Designing a minibinder against an HxlR family regulator

The target is an HxlR family transcriptional regulator from Paenibacillus durus.

Target sequence: MKEMIILDSPTRIEECVASVNKVMFIFGGKWSLLVFGQLLNGPQRFNELRRNVGGISTKSLSDILRHFEENEIVSRVVYPTVPVSVEYSLTDKGRDLQSVLMEMGQWGGRWEN

Starting binder: SDDEDDEENAPNMTPEYREKRRAYRRLKRELRAKGHATRAERRRLLRLFGEYLEAFFHMVHRVFNQ

Folding the sequences together gives this model.
Amino acid sequence: MKEMIILDSPTRIEECVASVNKVMFIFGGKWSLLVFGQLLNGPQRFNELRRNVGGISTKSLSDILRHFEENEIVSRVVYPTVPVSVEYSLTDKGRDLQSVLMEMGQWGGRWEN
Amino acid sequence: SDDEDDEENAPNMTPEYREKRRAYRRLKRELRAKGHATRAERRRLLRLFGEYLEAFFHMVHRVFNQ
């Protein structure tokens, strides 16, 4: 494969690059991997997540959860308790990315430096 | 500097990842603004993407396998 083309009519390679870049976009933010990692432990409420990630601001966590929702990685579930409770959990799409990220990390460790 | 939300100190943001992402995004933005890319620019963009991807893999390793 000699060239990657970023044009209006993308090649098969450019489509693959775009798909890989989407994964990096989802998890490339300041706290994204840590938030995702906490949700692998199970559903959590917003303040629970903020405490467990540690050091993250309310705005940053809110932005990441919205970003994950928009990409169908996380779902927000509202329970009709008193008071009302909201939990964030991984979707099936989000859980599927666990093995992908683990393989990326294993490669990264094997070939670091 | 000691800012808790500073991007340079974020757990996901290794120096390598930050640098490679910045380089890739800068060139991509420049080529988009131009509306076209030469063959040499396309090769350079592909090379920068490969470096950015490798840095991302290293970052994932550090975050999950400390």

All structures and mutation effects here come from computed predictions, not from measurements.

What happens when the starting design, our first reference, takes R25K and F56V? It comes out behind in the prediction. Binder Phe56, in helix 2, lies against the target's Met24, Phe27 and Met104, whereas valine reaches only Met24. Position 25 has little contact either way, so the lost ring is the likelier cause.

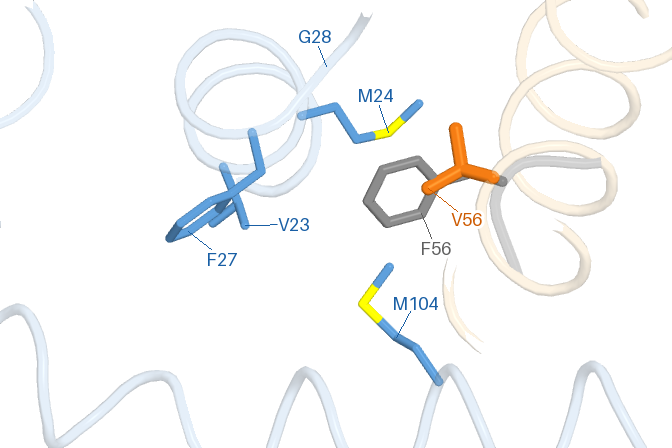
F56V near target Met24, Phe27 and Met104, with the old side chain gray, the new one orange and target residues blue. Each close-up shows one of several predicted models, with close polar atoms joined by dashes; some don't hold up in repeat predictions, and the text doesn't count them.

How does the binder fare with Y17S, E54V and F57D? It is inferior by the score, with no reliable placement on the target. In the reference, Tyr17 of helix 1 hydrogen-bonds to the backbone of target Gly28, while Glu54 and Phe57 rest on target Trp107, and Phe57 also on Met104. A charged aspartate probably suits that oily surface poorly, though any of the mutations could contribute.

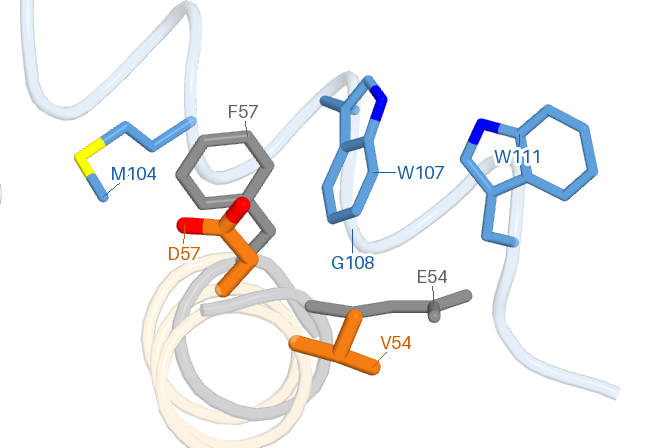
F57D and E54V beside target Met104 and Trp107.

What do D6Y and E7D do in the binder's opening loop? Predicted affinity is higher, and this becomes the reference. Both old residues graze target Lys30; now Tyr6 brushes target Asp63 and Asp7 has no stable partner. Such light contacts explain little, but the binder also shifts, adding hydrogen bonds from Asn12 to the target's Trp31 backbone and from Tyr52 to target Asn21. Phe56 also reaches target Leu101, while some earlier contacts go.

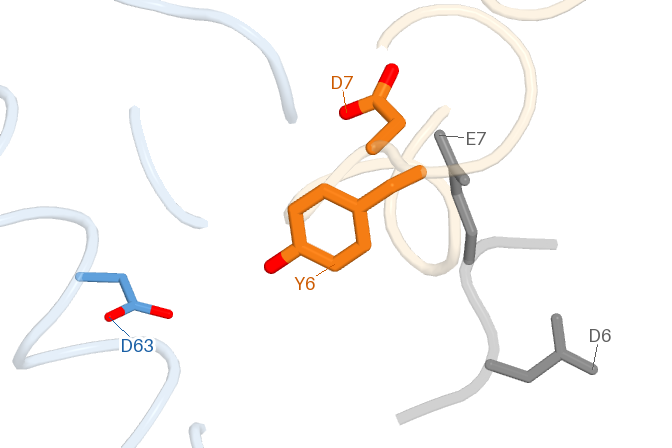
D6Y and E7D near target Asp63, with the old binder laid onto the new pose.

What about H58Y and V63L in helix 2? The pair is computed to be strongly unfavorable, and the model cannot place the binder with confidence. The reference's His58 touches target Gly108 and Glu112 and hydrogen-bonds to the Trp111 backbone, while its Val63 sits on target Lys30, Leu33 and Leu34. Either replacement might disturb this fit, but there are no dependable new contacts to tell us which.

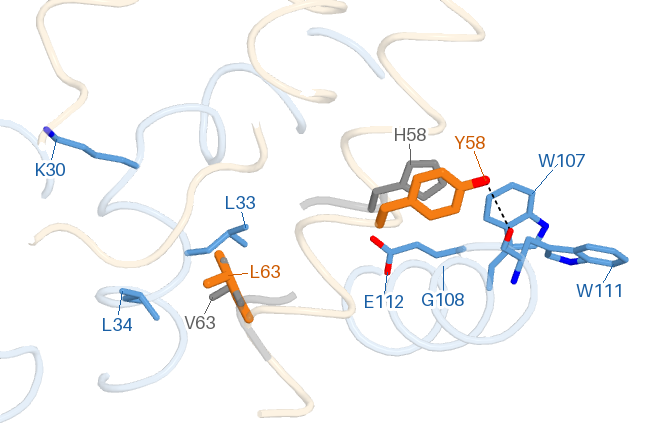
H58Y and V63L with target Lys30, Leu33, Leu34, Gly108, Trp111 and Glu112.

Where do N12D, F57M and H58R leave the design? It comes out ahead in the prediction, and all three are carried forward. Asp12 keeps asparagine's contacts along target Gly29 to Trp31, and Met57 covers target Met104 and Trp107 as phenylalanine did. Arg58 retains the hydrogen bond to the target's Trp111 backbone and adds one to Asn113, while binder His61 gains one to target Glu112. These bonds may help, as may placing an acid near target Lys30, but no mutation can be credited alone.

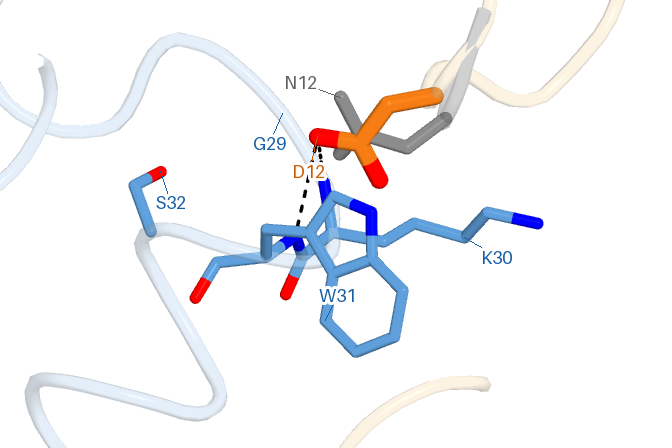
N12D beside target Gly29, Lys30, Trp31 and Ser32.

How does this round's pair, E54N and F56G, compare? Predicted affinity is lower, so the reference stands. Asn54 still rests on target Trp107. Glycine, however, only skims target Met24, giving up Phe56's contacts with Phe27, Leu101 and Met104. It probably leaves that hydrophobic patch unfilled, and glycine also tends to destabilize helices.

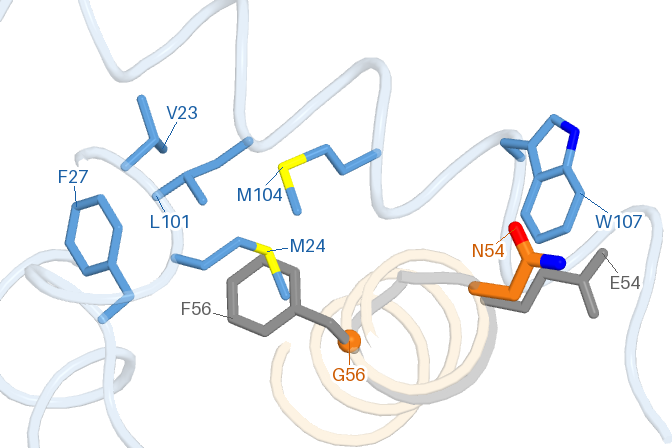
F56G and E54N with target Met24, Phe27, Leu101, Met104 and Trp107.

What follows from combining Y52F, F56V and F64Y? The variant falls far behind in the prediction and has no trustworthy pose. The reference sets Tyr52 against target Met24, and Phe64, just past helix 2, against target Leu33 and Met102. Shrinking Phe56 is again a suspect, although the hydroxyl removed at 52 and the one added at 64 could also matter.

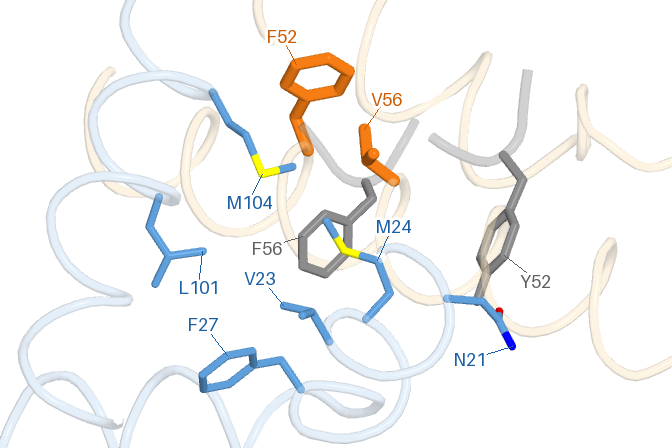
F56V and Y52F near target Asn21, Met24, Phe27 and Met104.

What is the effect of Y6D, E8A and R62D? The score is essentially unchanged, and the reference is kept. Binder positions 6 and 62 have no lasting target contact before or after. Ala8 removes Glu8's close approach to the like-charged target Asp63, but also its packing there, so the effects may cancel. Tyr6 appears dispensable at this stage.

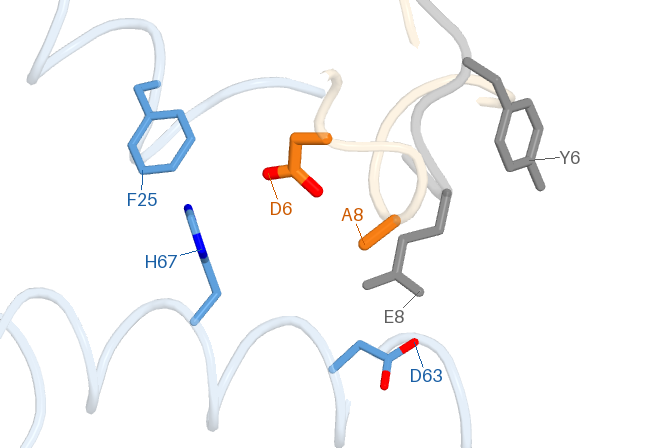
Y6D and E8A near target Phe25, Asp63 and His67, with the old binder laid onto the new pose.

How do Y17L, F56H and H61T play out? The design is far inferior by the score. Position 17 makes only light contact either way. Polar His56 hydrogen-bonds to the backbone of target Met24 and Phe27 but loses the packing on Leu101 and Met104. Thr61 touches target Gly108 and Glu112, without His61's hydrogen bonds to Gly105 and Glu112. The binder shifts, and the new bonds seemingly fail to repay these losses.

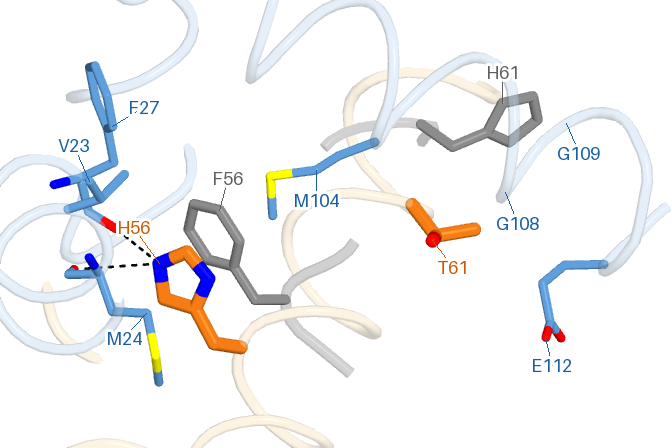
F56H and H61T with target Met24, Phe27, Met104, Gly108 and Glu112.

What do E8V and V63Y bring? They are computed to be favorable and enter the reference. Val8 removes a negative charge beside target Asp63 and nestles against that residue, Ile64 and His67. Binder Tyr63 keeps valine's contacts with target Lys30 and Leu33 but not Leu34. New hydrogen bonds link binder Tyr6 to target Asp63, and binder Asn9 to target Ser32 and the Phe25 backbone. Since Ala8 also removed the charge in a round that gained nothing, the added packing may matter, though Tyr63 could share the credit.

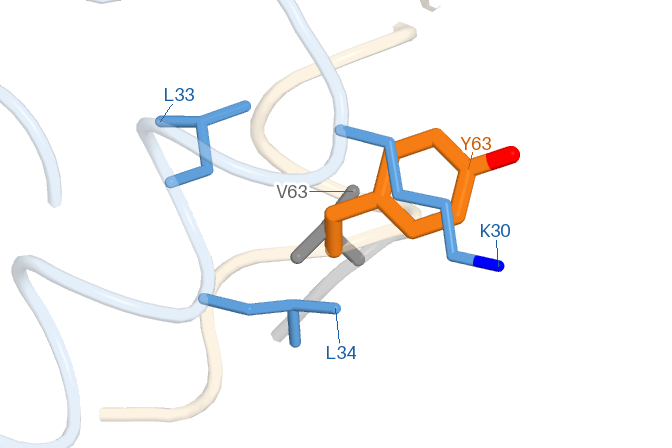
V63Y beside target Lys30, Leu33 and Leu34.

What is the result of Y17S with F64L? Predicted affinity is much lower, and no convincing pose emerges. In the current reference, Tyr17 hydrogen-bonds to the backbone of target Met24, and Phe64 sits among target Phe36, Gly37, Leu40, Leu101 and Met102. Serine is probably too short for that bond, and leucine may fill the pocket less well than a ring.

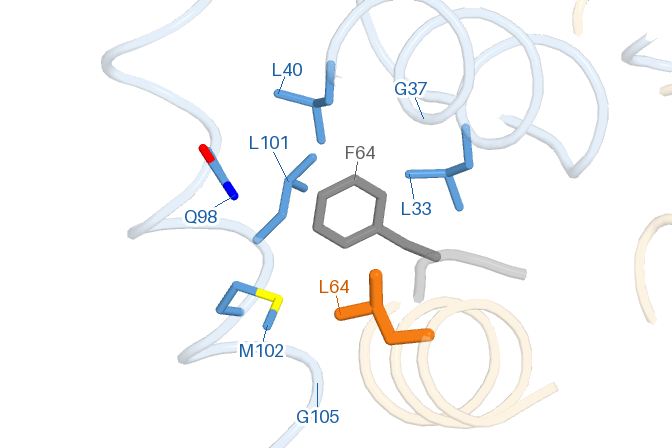
F64L among target Leu33, Gly37, Leu40, Leu101 and Met102.

How does the design respond to F56L and Y63V? It comes out far behind in the prediction. Leu56 holds target Met24 and Met104 but lets go of Val23, Phe27, Gly28 and Leu101, suggesting that hydrophobicity alone is not enough. Binder Val63 regains target Leu34, while Phe64 moves onto target Leu33 and away from Phe36, Gly37 and Leu40. Tyr63 may therefore help seat its neighbor, although the mutations are not separated here.

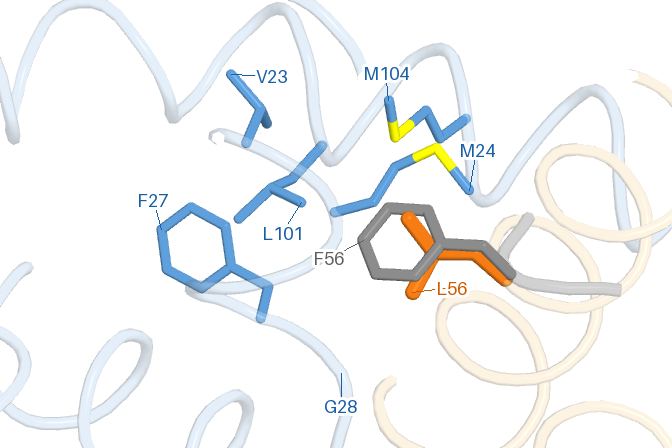
F56L against target Val23, Met24, Phe27, Gly28, Leu101 and Met104.

What comes of N9K and Y17W? This round's variant is greatly inferior by the score. Lys9 finds no settled contact to replace Asn9's hydrogen bonds to target Phe25 and Ser32. Trp17 still touches target Gly28 but lacks tyrosine's bond to the Met24 backbone. Binder Tyr6 and Val8 also lose target Asp63, which suggests that the opening loop comes loose.

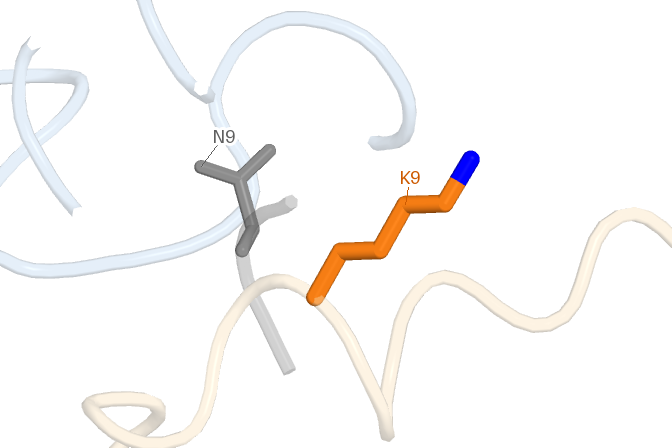
N9K, with the old binder laid onto the new pose and no target residue close enough to draw.

What do L46M and V60T do to helix 2? They are computed to be highly unfavorable, leaving the binding position uncertain. In the reference, Leu46 touches target Ile13, and Val60 fits against target Leu33, Leu101 and Gly105. Threonine has valine's shape but puts a hydroxyl into nonpolar surroundings, a plausible cost, though Met46 cannot be ruled out.

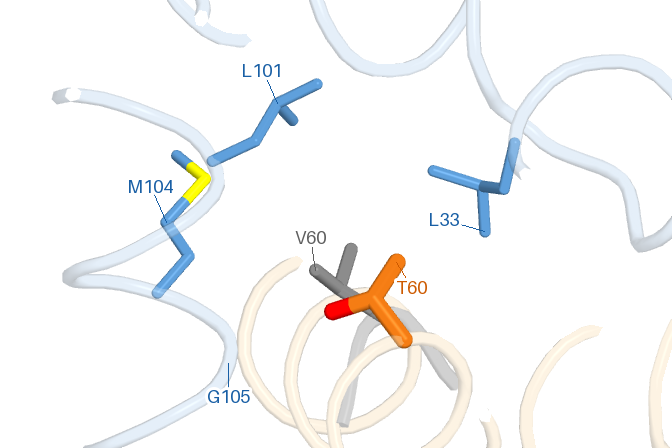
V60T near target Leu33, Leu101 and Gly105, with the variant laid onto the earlier design's pose.

How do Y24R and L53K compare with the reference? Predicted affinity is far lower, and the binder cannot be placed reliably. Its Tyr24, in helix 1, only brushes target Val17 and Asn21, whereas its Leu53 presses on target Val20 and Met24. Burying lysine's charge against those hydrophobic side chains seems the likelier problem.

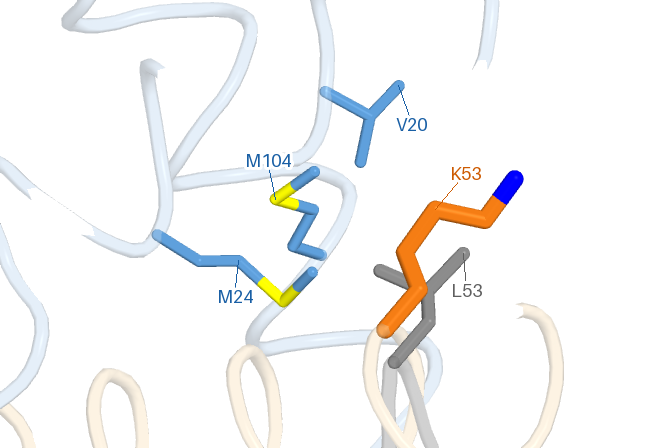
L53K near target Val20, Met24 and Met104, with the variant laid onto the earlier design's pose.

And what of R42Y with F64Y? The design comes out level in the prediction, so neither mutation is adopted. Binder position 42 merely trades a glancing contact with target Glu14 for one with Ile13. Tyr64 keeps most of phenylalanine's pocket contacts and hydrogen-bonds to the backbone of target Gln98, while binder Tyr6 loses its bond to target Asp63. The pocket appears to accept either ring.

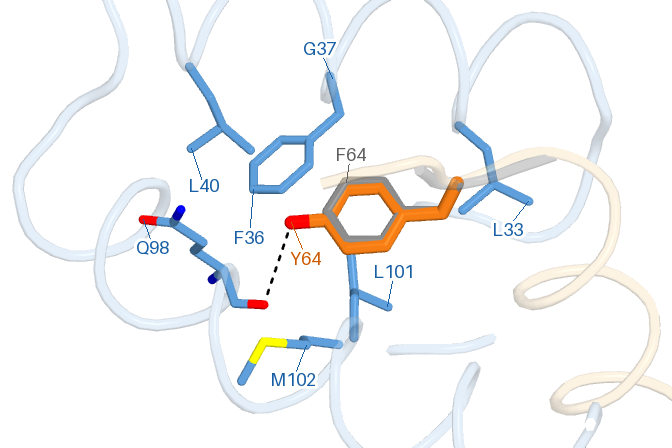
F64Y among target Phe36, Leu40, Gln98, Leu101 and Met102.

The best design overall carries D6Y, E7D, E8V, N12D, F57M, H58R and V63Y. It is far superior to the start by the score, and its interface is modelled with confidence.

Final binder: SDDEDYDVNAPDMTPEYREKRRAYRRLKRELRAKGHATRAERRRLLRLFGEYLEAFMRMVHRYFNQ

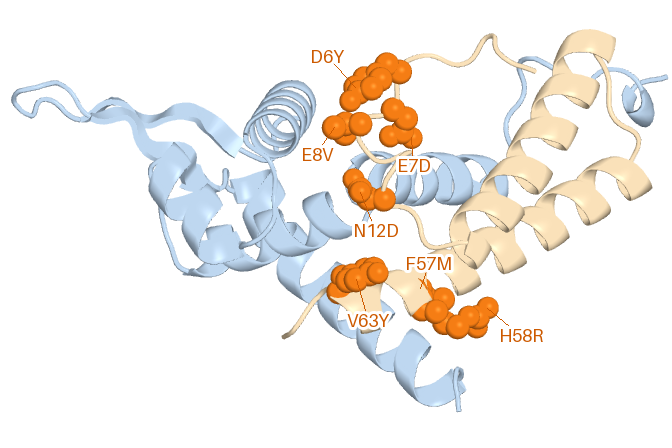
The final complex, with the target pale blue, the binder pale orange and side chains that differ from the start as orange spheres.

The predictions favor a hydrophobic face on binder helix 2, with Phe49, Tyr52 and Leu53 around target Met24, Met57 on target Met104 and Trp107, and Val60 on target Leu33 and Leu101. They favor phenylalanine at binder position 56, tyrosine at 63, and either ring at 64 for the pocket by target Phe36, Leu40 and Met102.

Around that core, they favor side chains able to hydrogen-bond: binder Asn9 to target Phe25 and Ser32, Asp12 to target Trp31, Tyr17 to target Met24, and His61 to target Gly105. They also favor Arg58 near target Glu112, and a small nonpolar residue at binder position 8 beside target Asp63.

Because mutations came in groups, the warnings are inferences. The predictions argue against replacing the binder's Phe56 or Tyr17, shrinking its Phe64, putting charge at 53 or 57, or putting a hydroxyl at 60.